# Redesigning a minibinder against a Nocardia DUF6875 protein

The target was a DUF6875 domain-containing protein from Nocardia.

Target sequence: MSERVIGPRSGLQWVSLGDKSLSMCTAARSTVTSFKSWADRFLTQPCDDLGRDGPVCPYVRPSTRRDLLWLGQVPAVRPRLSWMRTIIEDALEIYPELPTGNGSSTSVLRGLITVFPNLGDYSLIDDLHAEFKSSFVERGFMLGQFYPGCDQPGLWNKEFRPLDAPLPMLVVRTMMTTDFPFLLDRTEWMDAYVRKFAPMIPAHVRSVVVGRLTSRADAPVPAYEVQPEDSACPLPAR

Starting minibinder: MSLDLKIKTKFGTYDFDFDDFEANKKTYKKALEEYFNFIENYDDDENFEEIILAFGIVLLLAYLLSKEPFSFF

Folding the sequences together gives this model.
Amino acid sequence: MSERVIGPRSGLQWVSLGDKSLSMCTAARSTVTSFKSWADRFLTQPCDDLGRDGPVCPYVRPSTRRDLLWLGQVPAVRPRLSWMRTIIEDALEIYPELPTGNGSSTSVLRGLITVFPNLGDYSLIDDLHAEFKSSFVERGFMLGQFYPGCDQPGLWNKEFRPLDAPLPMLVVRTMMTTDFPFLLDRTEWMDAYVRKFAPMIPAHVRSVVVGRLTSRADAPVPAYEVQPEDSACPLPAR
Amino acid sequence: MSLDLKIKTKFGTYDFDFDDFEANKKTYKKALEEYFNFIENYDDDENFEEIILAFGIVLLLAYLLSKEPFSFF
């Protein structure tokens, strides 16, 4: 099967994490190894600070087991923002075309990881995330930002920092039904969520779901405050 | 109550009482743990997305019903 996917505008190469041939350069192998080490030590493990049972990310191990993760790297210390934009535009285009492995039913487990291993200015990751999130959400995807010291709080514990990662990166995955807490701040995000999932919801529960989601989309300004949350609230307003 | 919902999945039946948000919180926690266990361990790739959606609907309902009806943050 294809072990590589090429960005049509940028020429950036994303490689499968399961690529045993390792035709990539030493720096790319080092980035893959660092990602795998972090994922094994943190993402696939439970964490006391998480505020719930189970692993920090329930998808990483099943995705890795099925060879559904692709990783590309941008080694520049100070990449031009226009170049970074071109790369993320490519990610939006190629994500739905990624190989599905043994069948379309597990395509929801695909992940596309773009790493900036030498980036000195992490505000560029936040800027790109803010610029592109709506474009990914409109297509039924999610965009996540990660970097050393990322201060974005966890859904269940506001003191937890699940996006504090040793590598600066942007990650694309499919939107899951469990993502609605990340989508409540914008009407257009909830519209995309409903468009994706409402047709799949059985008719006898659909009115309950839509009614409750529509009610939350119209919530008063205090619900959209920058962000006093109760200790168990899964709904960061950022 | 007769207005309550019952949702069947391949892995269980989940009951919702619209007026008992504490019971619905327990259902949410149970469903979330079962969902994560399924995600990690299920090997039948033919039906994976269908089962994810069914569990996802349970989780969505449990979440929405675990909050007090008149309490928004």

Every structure and effect described here came from computational prediction, and none was confirmed by experiment.

## Trial 1: I39R and L65I

We began with I39R in the binder's first helix and L65I in its second, and the variant was predicted to bind far worse than the starting design. I39 had rested against the target's Y59 and P62, while L65 had only grazed R212. The variant could not be placed reliably, so its contacts were unknown. A long, charged arginine plausibly suited those two rings poorly, though neither substitution was tested alone.

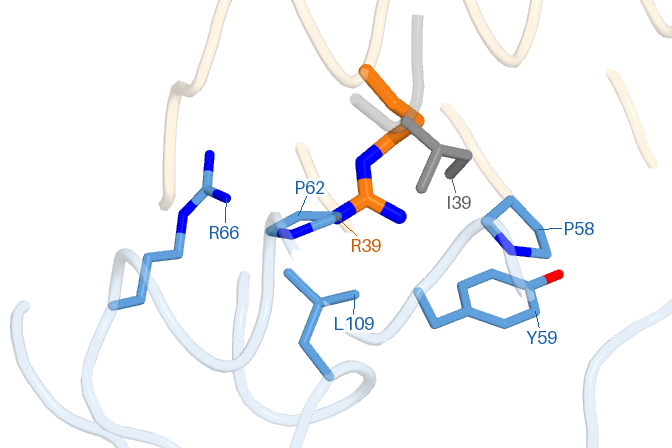
I39R laid onto the earlier pose near target Y59 and P62, with the old side chain gray, the new one orange and target residues blue. Throughout, dashed lines are the polar contacts of just the one model drawn; some don't hold up in repeat predictions, and the text doesn't count them.

## Trial 2: Y42F

Y42F, in the loop between the helices, was predicted to bind better than the starting design. Both residues made a backbone hydrogen bond to the target's R66, but phenylalanine also nestled against R66, T106 and L109. Losing the hydroxyl probably let the ring settle among the nonpolar parts of those side chains. As the binder shifted, its salt bridge to R66 passed from D45 to D44. This design became the current lead.

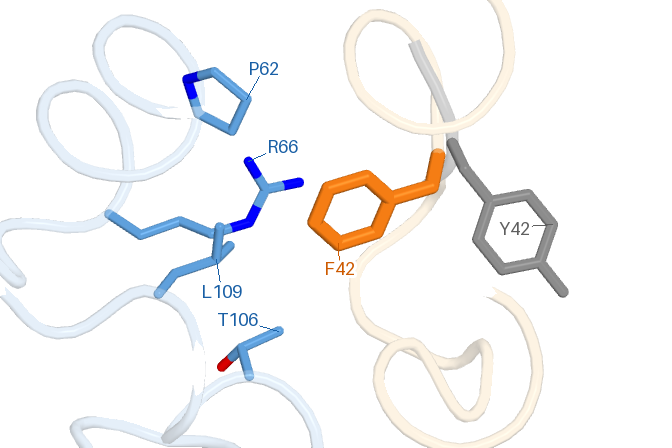
Y42F beside target P62, R66, T106 and L109.

## Trial 3: Y28F, Y35Q and F36Y

With Y28F, Y35Q and F36Y in its first helix, the binder was predicted to bind far worse than the current lead. Position 28 moved from the target's P228 to W156 and F180. Q35 hydrogen-bonded to target T177 in place of Y59, and Y36 kept R52 and P58 while exchanging G54 for T178. The binder's F42 also lost target L109. The new contacts apparently could not replace the old, but no single substitution could be blamed.

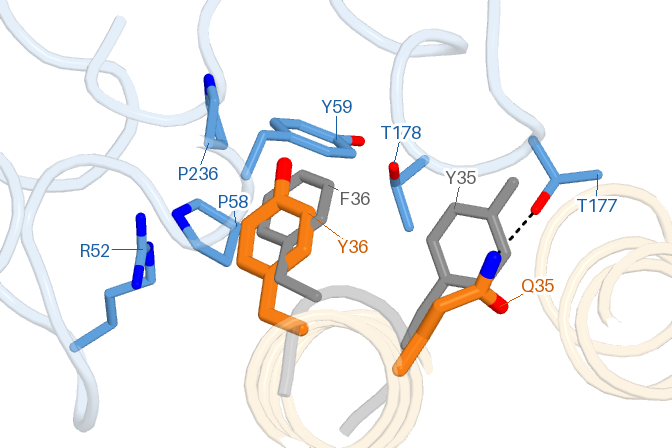
F36Y and Y35Q near target R52, P58, Y59, T177 and T178, with the old binder laid onto the new pose.

## Trial 4: G56E, L61F and K67G

Next came G56E and L61F in the second helix and K67G just beyond it, a combination predicted to bind far worse. Yet E56 hydrogen-bonded to the target's Y59, T177 and T178, and F61 reached V205 as well as V209. G67 gave up only a glancing contact with target R216. Meanwhile, the binder's F42 lost its packing against R66 and T106. Perhaps the added bulk displaced the binder, or burying a carboxylate cost more than its hydrogen bonds repaid.

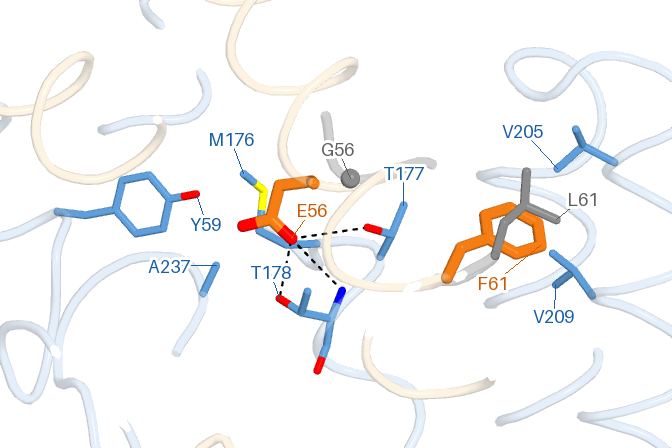
G56E and L61F with target Y59, T177, T178, V205 and V209.

## Trial 5: M1H, L5F and L60V

M1H at the N-terminus, L5F in the first strand and L60V in the second helix gave a variant predicted to bind far worse. M1 had no lasting partner, but L5 had lain against the target's H204 and V205, and L60 against F180, V209 and L213. No dependable arrangement emerged afterward. Valine, shorter and less comfortable in a helix, may have underfilled that hydrophobic patch, although crowding by F5 was also possible.

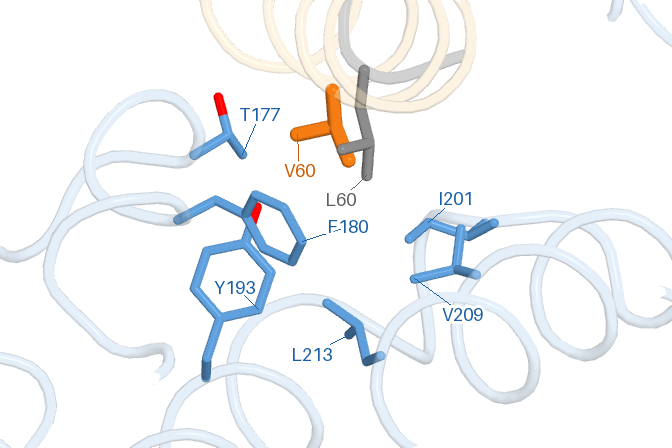
L60V among target F180, Y193, V209 and L213.

## Trial 6: Y35F, L53S and F70R

This trial combined Y35F and L53S, one in each helix, with F70R in the C-terminal tail, and predicted binding was far worse. Y35F removed the hydroxyl from a residue that had hydrogen-bonded to the target's Y59. L53S put a small polar group where leucine had covered target F197 and M200, while F70 had held no regular contact. Either helix substitution could have mattered, but the modelled complex was too uncertain to say.

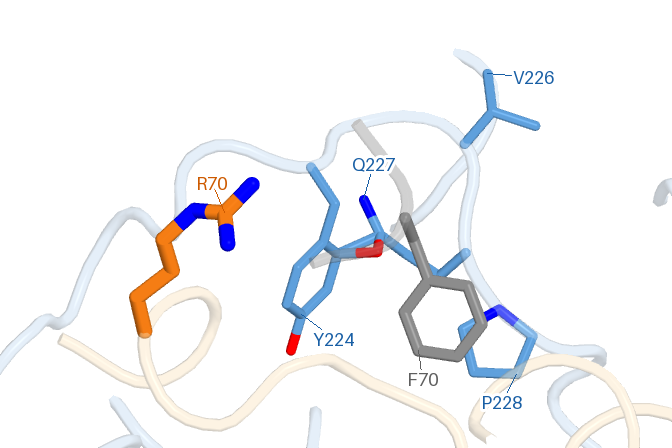
F70R laid onto the earlier pose near target Y224, V226, Q227 and P228.

## Trial 7: L53E

On its own, L53E in the second helix was predicted to bind about as well as the current lead, and it was not kept. Glutamate stayed against the target's M200 but left F197, and the binder's L64 slipped off target R212. Glutamate's methylene groups may have supplied enough of leucine's packing, suggesting that this position did not need to be wholly hydrophobic.

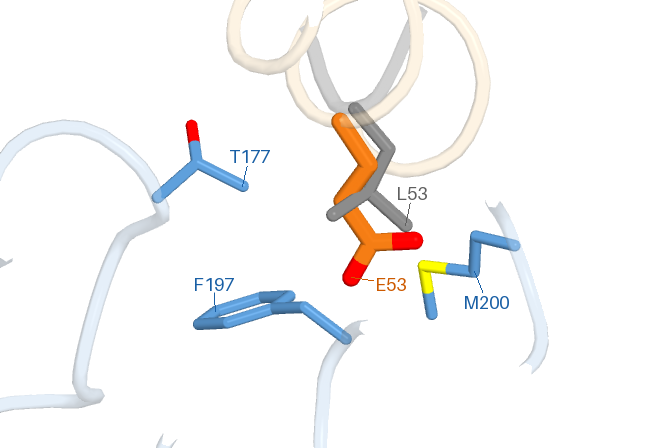
L53E near target T177, F197 and M200.

## Trial 8: I57L and S71D

Pairing I57L in the second helix with S71D in the tail made predicted binding far worse. I57 had only brushed the target's T177, M200, I201 and P202, whereas leucine sat firmly against I201. Position 71 had no consistent partner in either form. The binder moved, its L60 and Y63 gaining target Y193 and P181 while its L5 and L64 lost V205 and L213. This mixed exchange did not explain so large a drop.

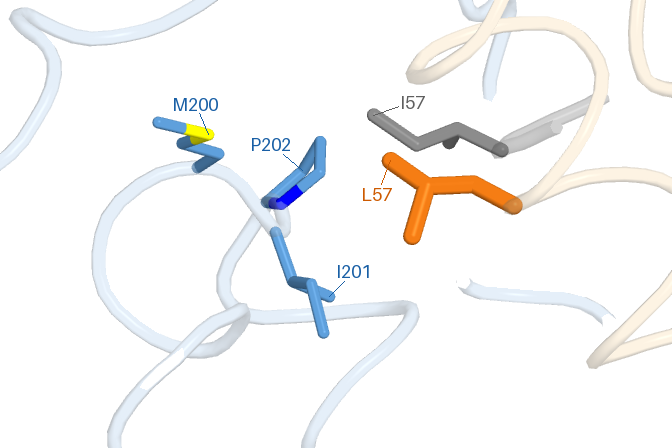
I57L beside target M200, I201 and P202.

## Trial 9: G12S, F36L and S71D

A variant carrying G12S in an early loop, F36L in the first helix and S71D in the tail was predicted to bind better, and it became the current lead. Of these positions, only 36 consistently met the target. Phenylalanine had spanned R52, G54 and P58, and leucine kept just P58. The smaller side chain may have let the helix reseat, since the binder's Y35 gained target T178, but the credit belonged to the set. Tolerance of S71D here also cast suspicion on I57L in the previous trial.

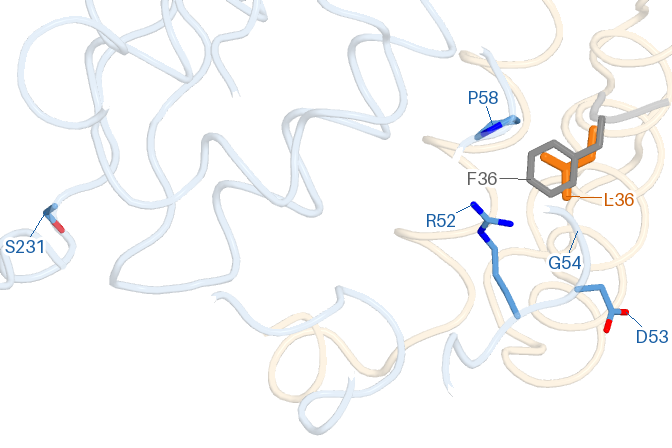
F36L with target R52, D53, G54 and P58.

## Trial 10: Y63L

Y63L, late in the second helix, was predicted to bind worse. Tyrosine had leaned on the target's F180, and leucine found no stable partner. As the binder adjusted, its I7 lost target V205 and its Y35 lost T178. Because this substitution stood alone, it gave good reason to think that an aromatic ring's reach and flat face suited F180.

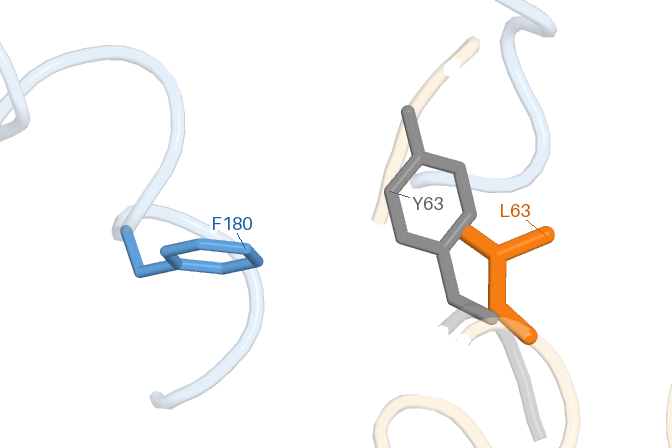
Y63L next to target F180.

## Trial 11: F73Y

At the C-terminus, F73Y left predicted binding essentially unchanged, so the current lead stayed. Phenylalanine had contacted the target's L184 and R216. Tyrosine lay against S215, R216 and A219 and hydrogen-bonded to the backbone of S215. Trading a hydrophobic contact for these neighbors seemed to be an even exchange.

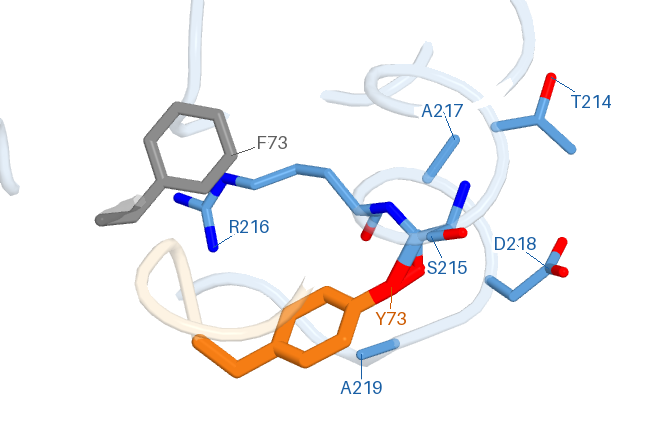
F73Y near target S215, R216 and A219, with the old binder laid onto the new pose.

## Trial 12: I39L, F70Q and F73W

When I39L in the first helix joined F70Q and F73W in the tail, the design was predicted to bind worse. L39 retained the target's P58 and Y59, and position 70 remained marginal. W73 merely skimmed target L184 and A219, where phenylalanine had sat against L184 and R216. The binder's E49 also lost its backbone hydrogen bond with target S105. A poorly seated tryptophan or the altered branching at 39 might have contributed.

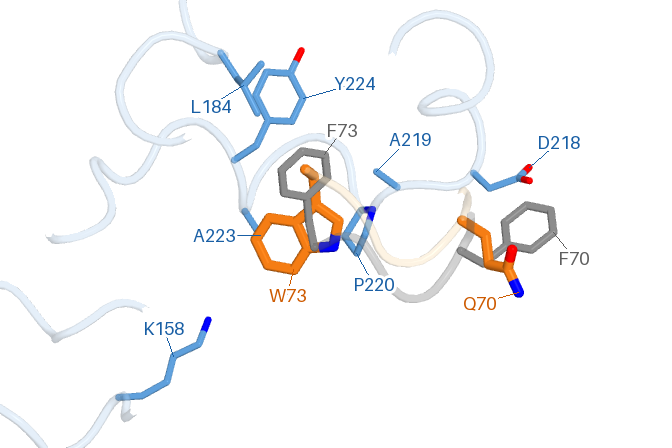
F73W and F70Q near target L184, D218, A219 and P220.

## Trial 13: F21D, G56L and L60I

Far worse binding was predicted for F21D in the first helix together with G56L and L60I in the second. F21 had not engaged the target, G56 had sat at the edge of target T177, and L60 had pressed against F180 and V209. With no trustworthy placement for the variant, the cause stayed open. Leucine might have crowded position 56, isoleucine might have fitted badly at 60, or aspartate might have disturbed the binder's own fold.

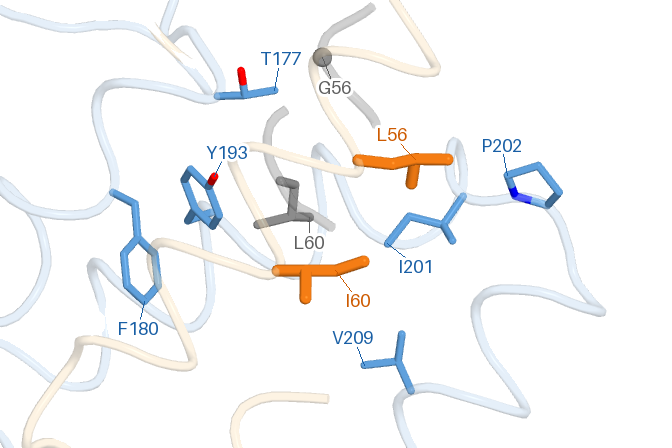
L60I and G56L among target T177, F180, Y193 and V209.

## Trial 14: N47D, L53E and F73Y

N47D in the loop between the helices, combined with L53E and F73Y, was predicted to bind better and gave us a new current lead. D47 stayed in slight contact with the target's S105, and E53 kept both F197 and M200.

The striking change was in the tail. Position 73 left target L184 and R216 for a pocket formed by L50, V56, G154, L155, F160, P162 and F182. There, Y73 paired its backbone with that of V56 and hydrogen-bonded to the backbone of L155. A largely nonpolar pocket with an available backbone partner plausibly suited tyrosine. However, F73Y and L53E had each been neutral alone, and N47D was never isolated, so the gain could only be assigned to the combination.

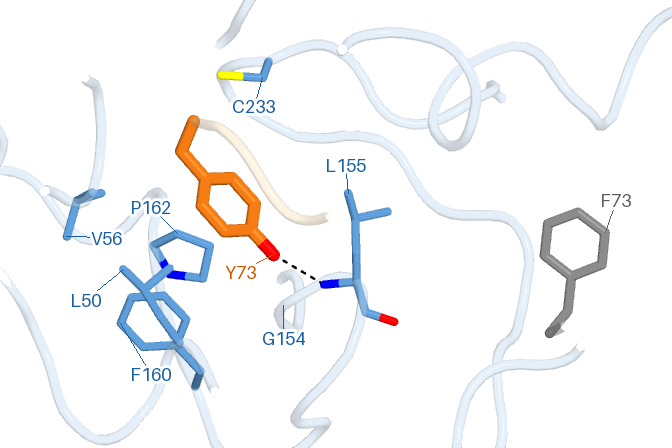
F73Y with target L50, V56, L155, F160 and P162, with the old binder laid onto the new pose.

## Trial 15: L36N, E53L and Y73R

L36N and E53L in the helices, with Y73R at the terminus, produced a design predicted to bind far worse. N36 still met the target's P58, and L53 kept M200 but not F197. R73, however, was out of the pocket altogether, hovering near target D218, and the binder's E40 lost its salt bridge to R65. A mismatch between charged arginine and the nonpolar pocket was the likeliest explanation, though the other substitutions could have shared the cost.

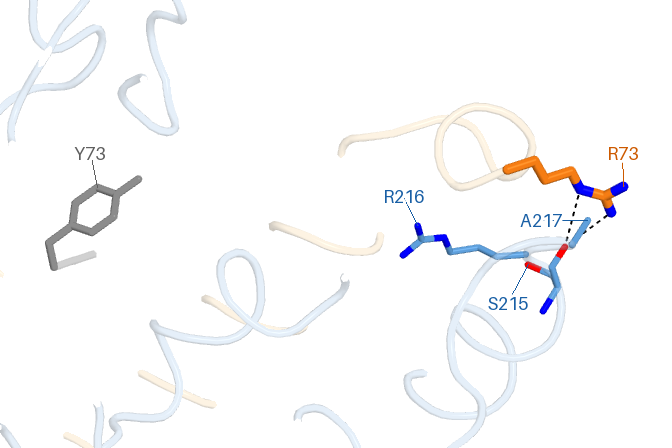
Y73R near target S215, R216 and A217, with the old binder laid onto the new pose.

## Trial 16: D4K and K67G

With D4K in the first strand and K67G at the base of the tail, the binder was predicted to bind better, and both were kept. D4 had lacked a regular partner, and K4 only flicked past the target's H204. Position 67 stayed disengaged, while the binder's L61 gained target V209. These contacts explained little, although a flexible glycine may have eased the tail's turn toward its pocket. K67G had also appeared in trial 4, so that loss more likely reflected its companions or the different background.

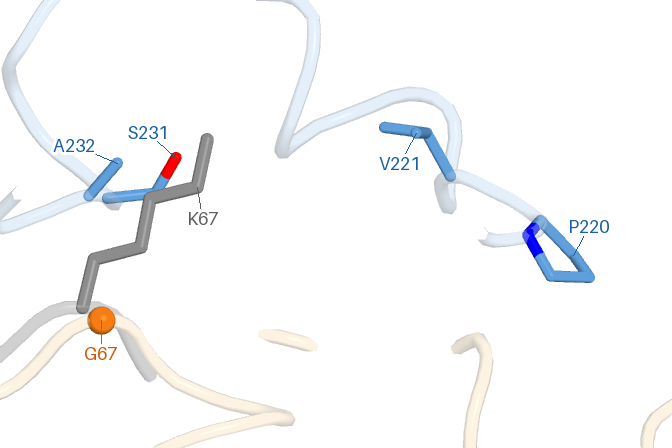
K67G near target P220, V221, S231 and A232.

## The resulting design and what this target wants

The best design came from trial 16 and carried D4K, G12S, F36L, Y42F, N47D, L53E, K67G, S71D and F73Y. It was predicted to bind far better than the start, with a confidently modelled interface.

Final sequence: MSLKLKIKTKFSTYDFDFDDFEANKKTYKKALEEYLNFIENFDDDEDFEEIIEAFGIVLLLAYLLSGEPFDFY

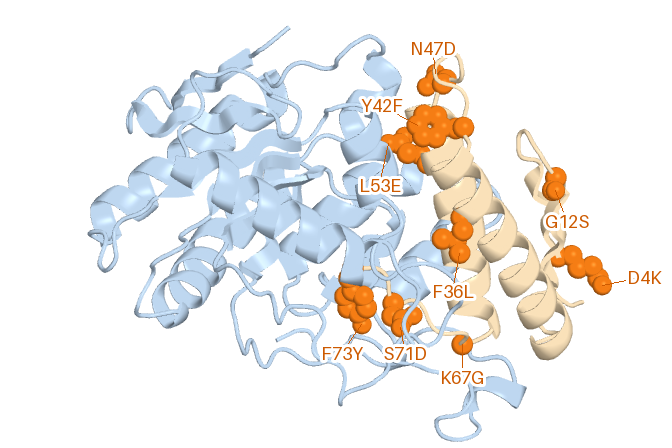
The whole final complex, with the target pale blue, the binder pale orange and side chains that differ from the start as orange spheres.

The predictions favored a largely hydrophobic second helix, with the binder's I57, L60, L61 and L64 covering the target's surface around F180, I201, V209 and L213, and an aromatic Y63 against F180. Position 53 accepted leucine or glutamate beside target M200.

Along the first helix and the following loop, they favored Y35 hydrogen-bonded to target Y59, aliphatic L36 and I39 against P58, and phenylalanine over tyrosine at 42. The binder's acidic E40 and D44 paired with the target's R61, R65 and R66, while its F48 and E49 held the stretch from S105 to L109.

In the best design's setting, they also favored a tail ending in tyrosine, lodged among target V56, L155 and F160, with the binder's D71 forming a salt bridge to R52.

They disfavored leucine at 63. Arginine at 39 or 73, larger residues in place of G56, and replacements for Y35, I57 or L60 also looked worth avoiding, although each of those warnings came from substitutions made in groups.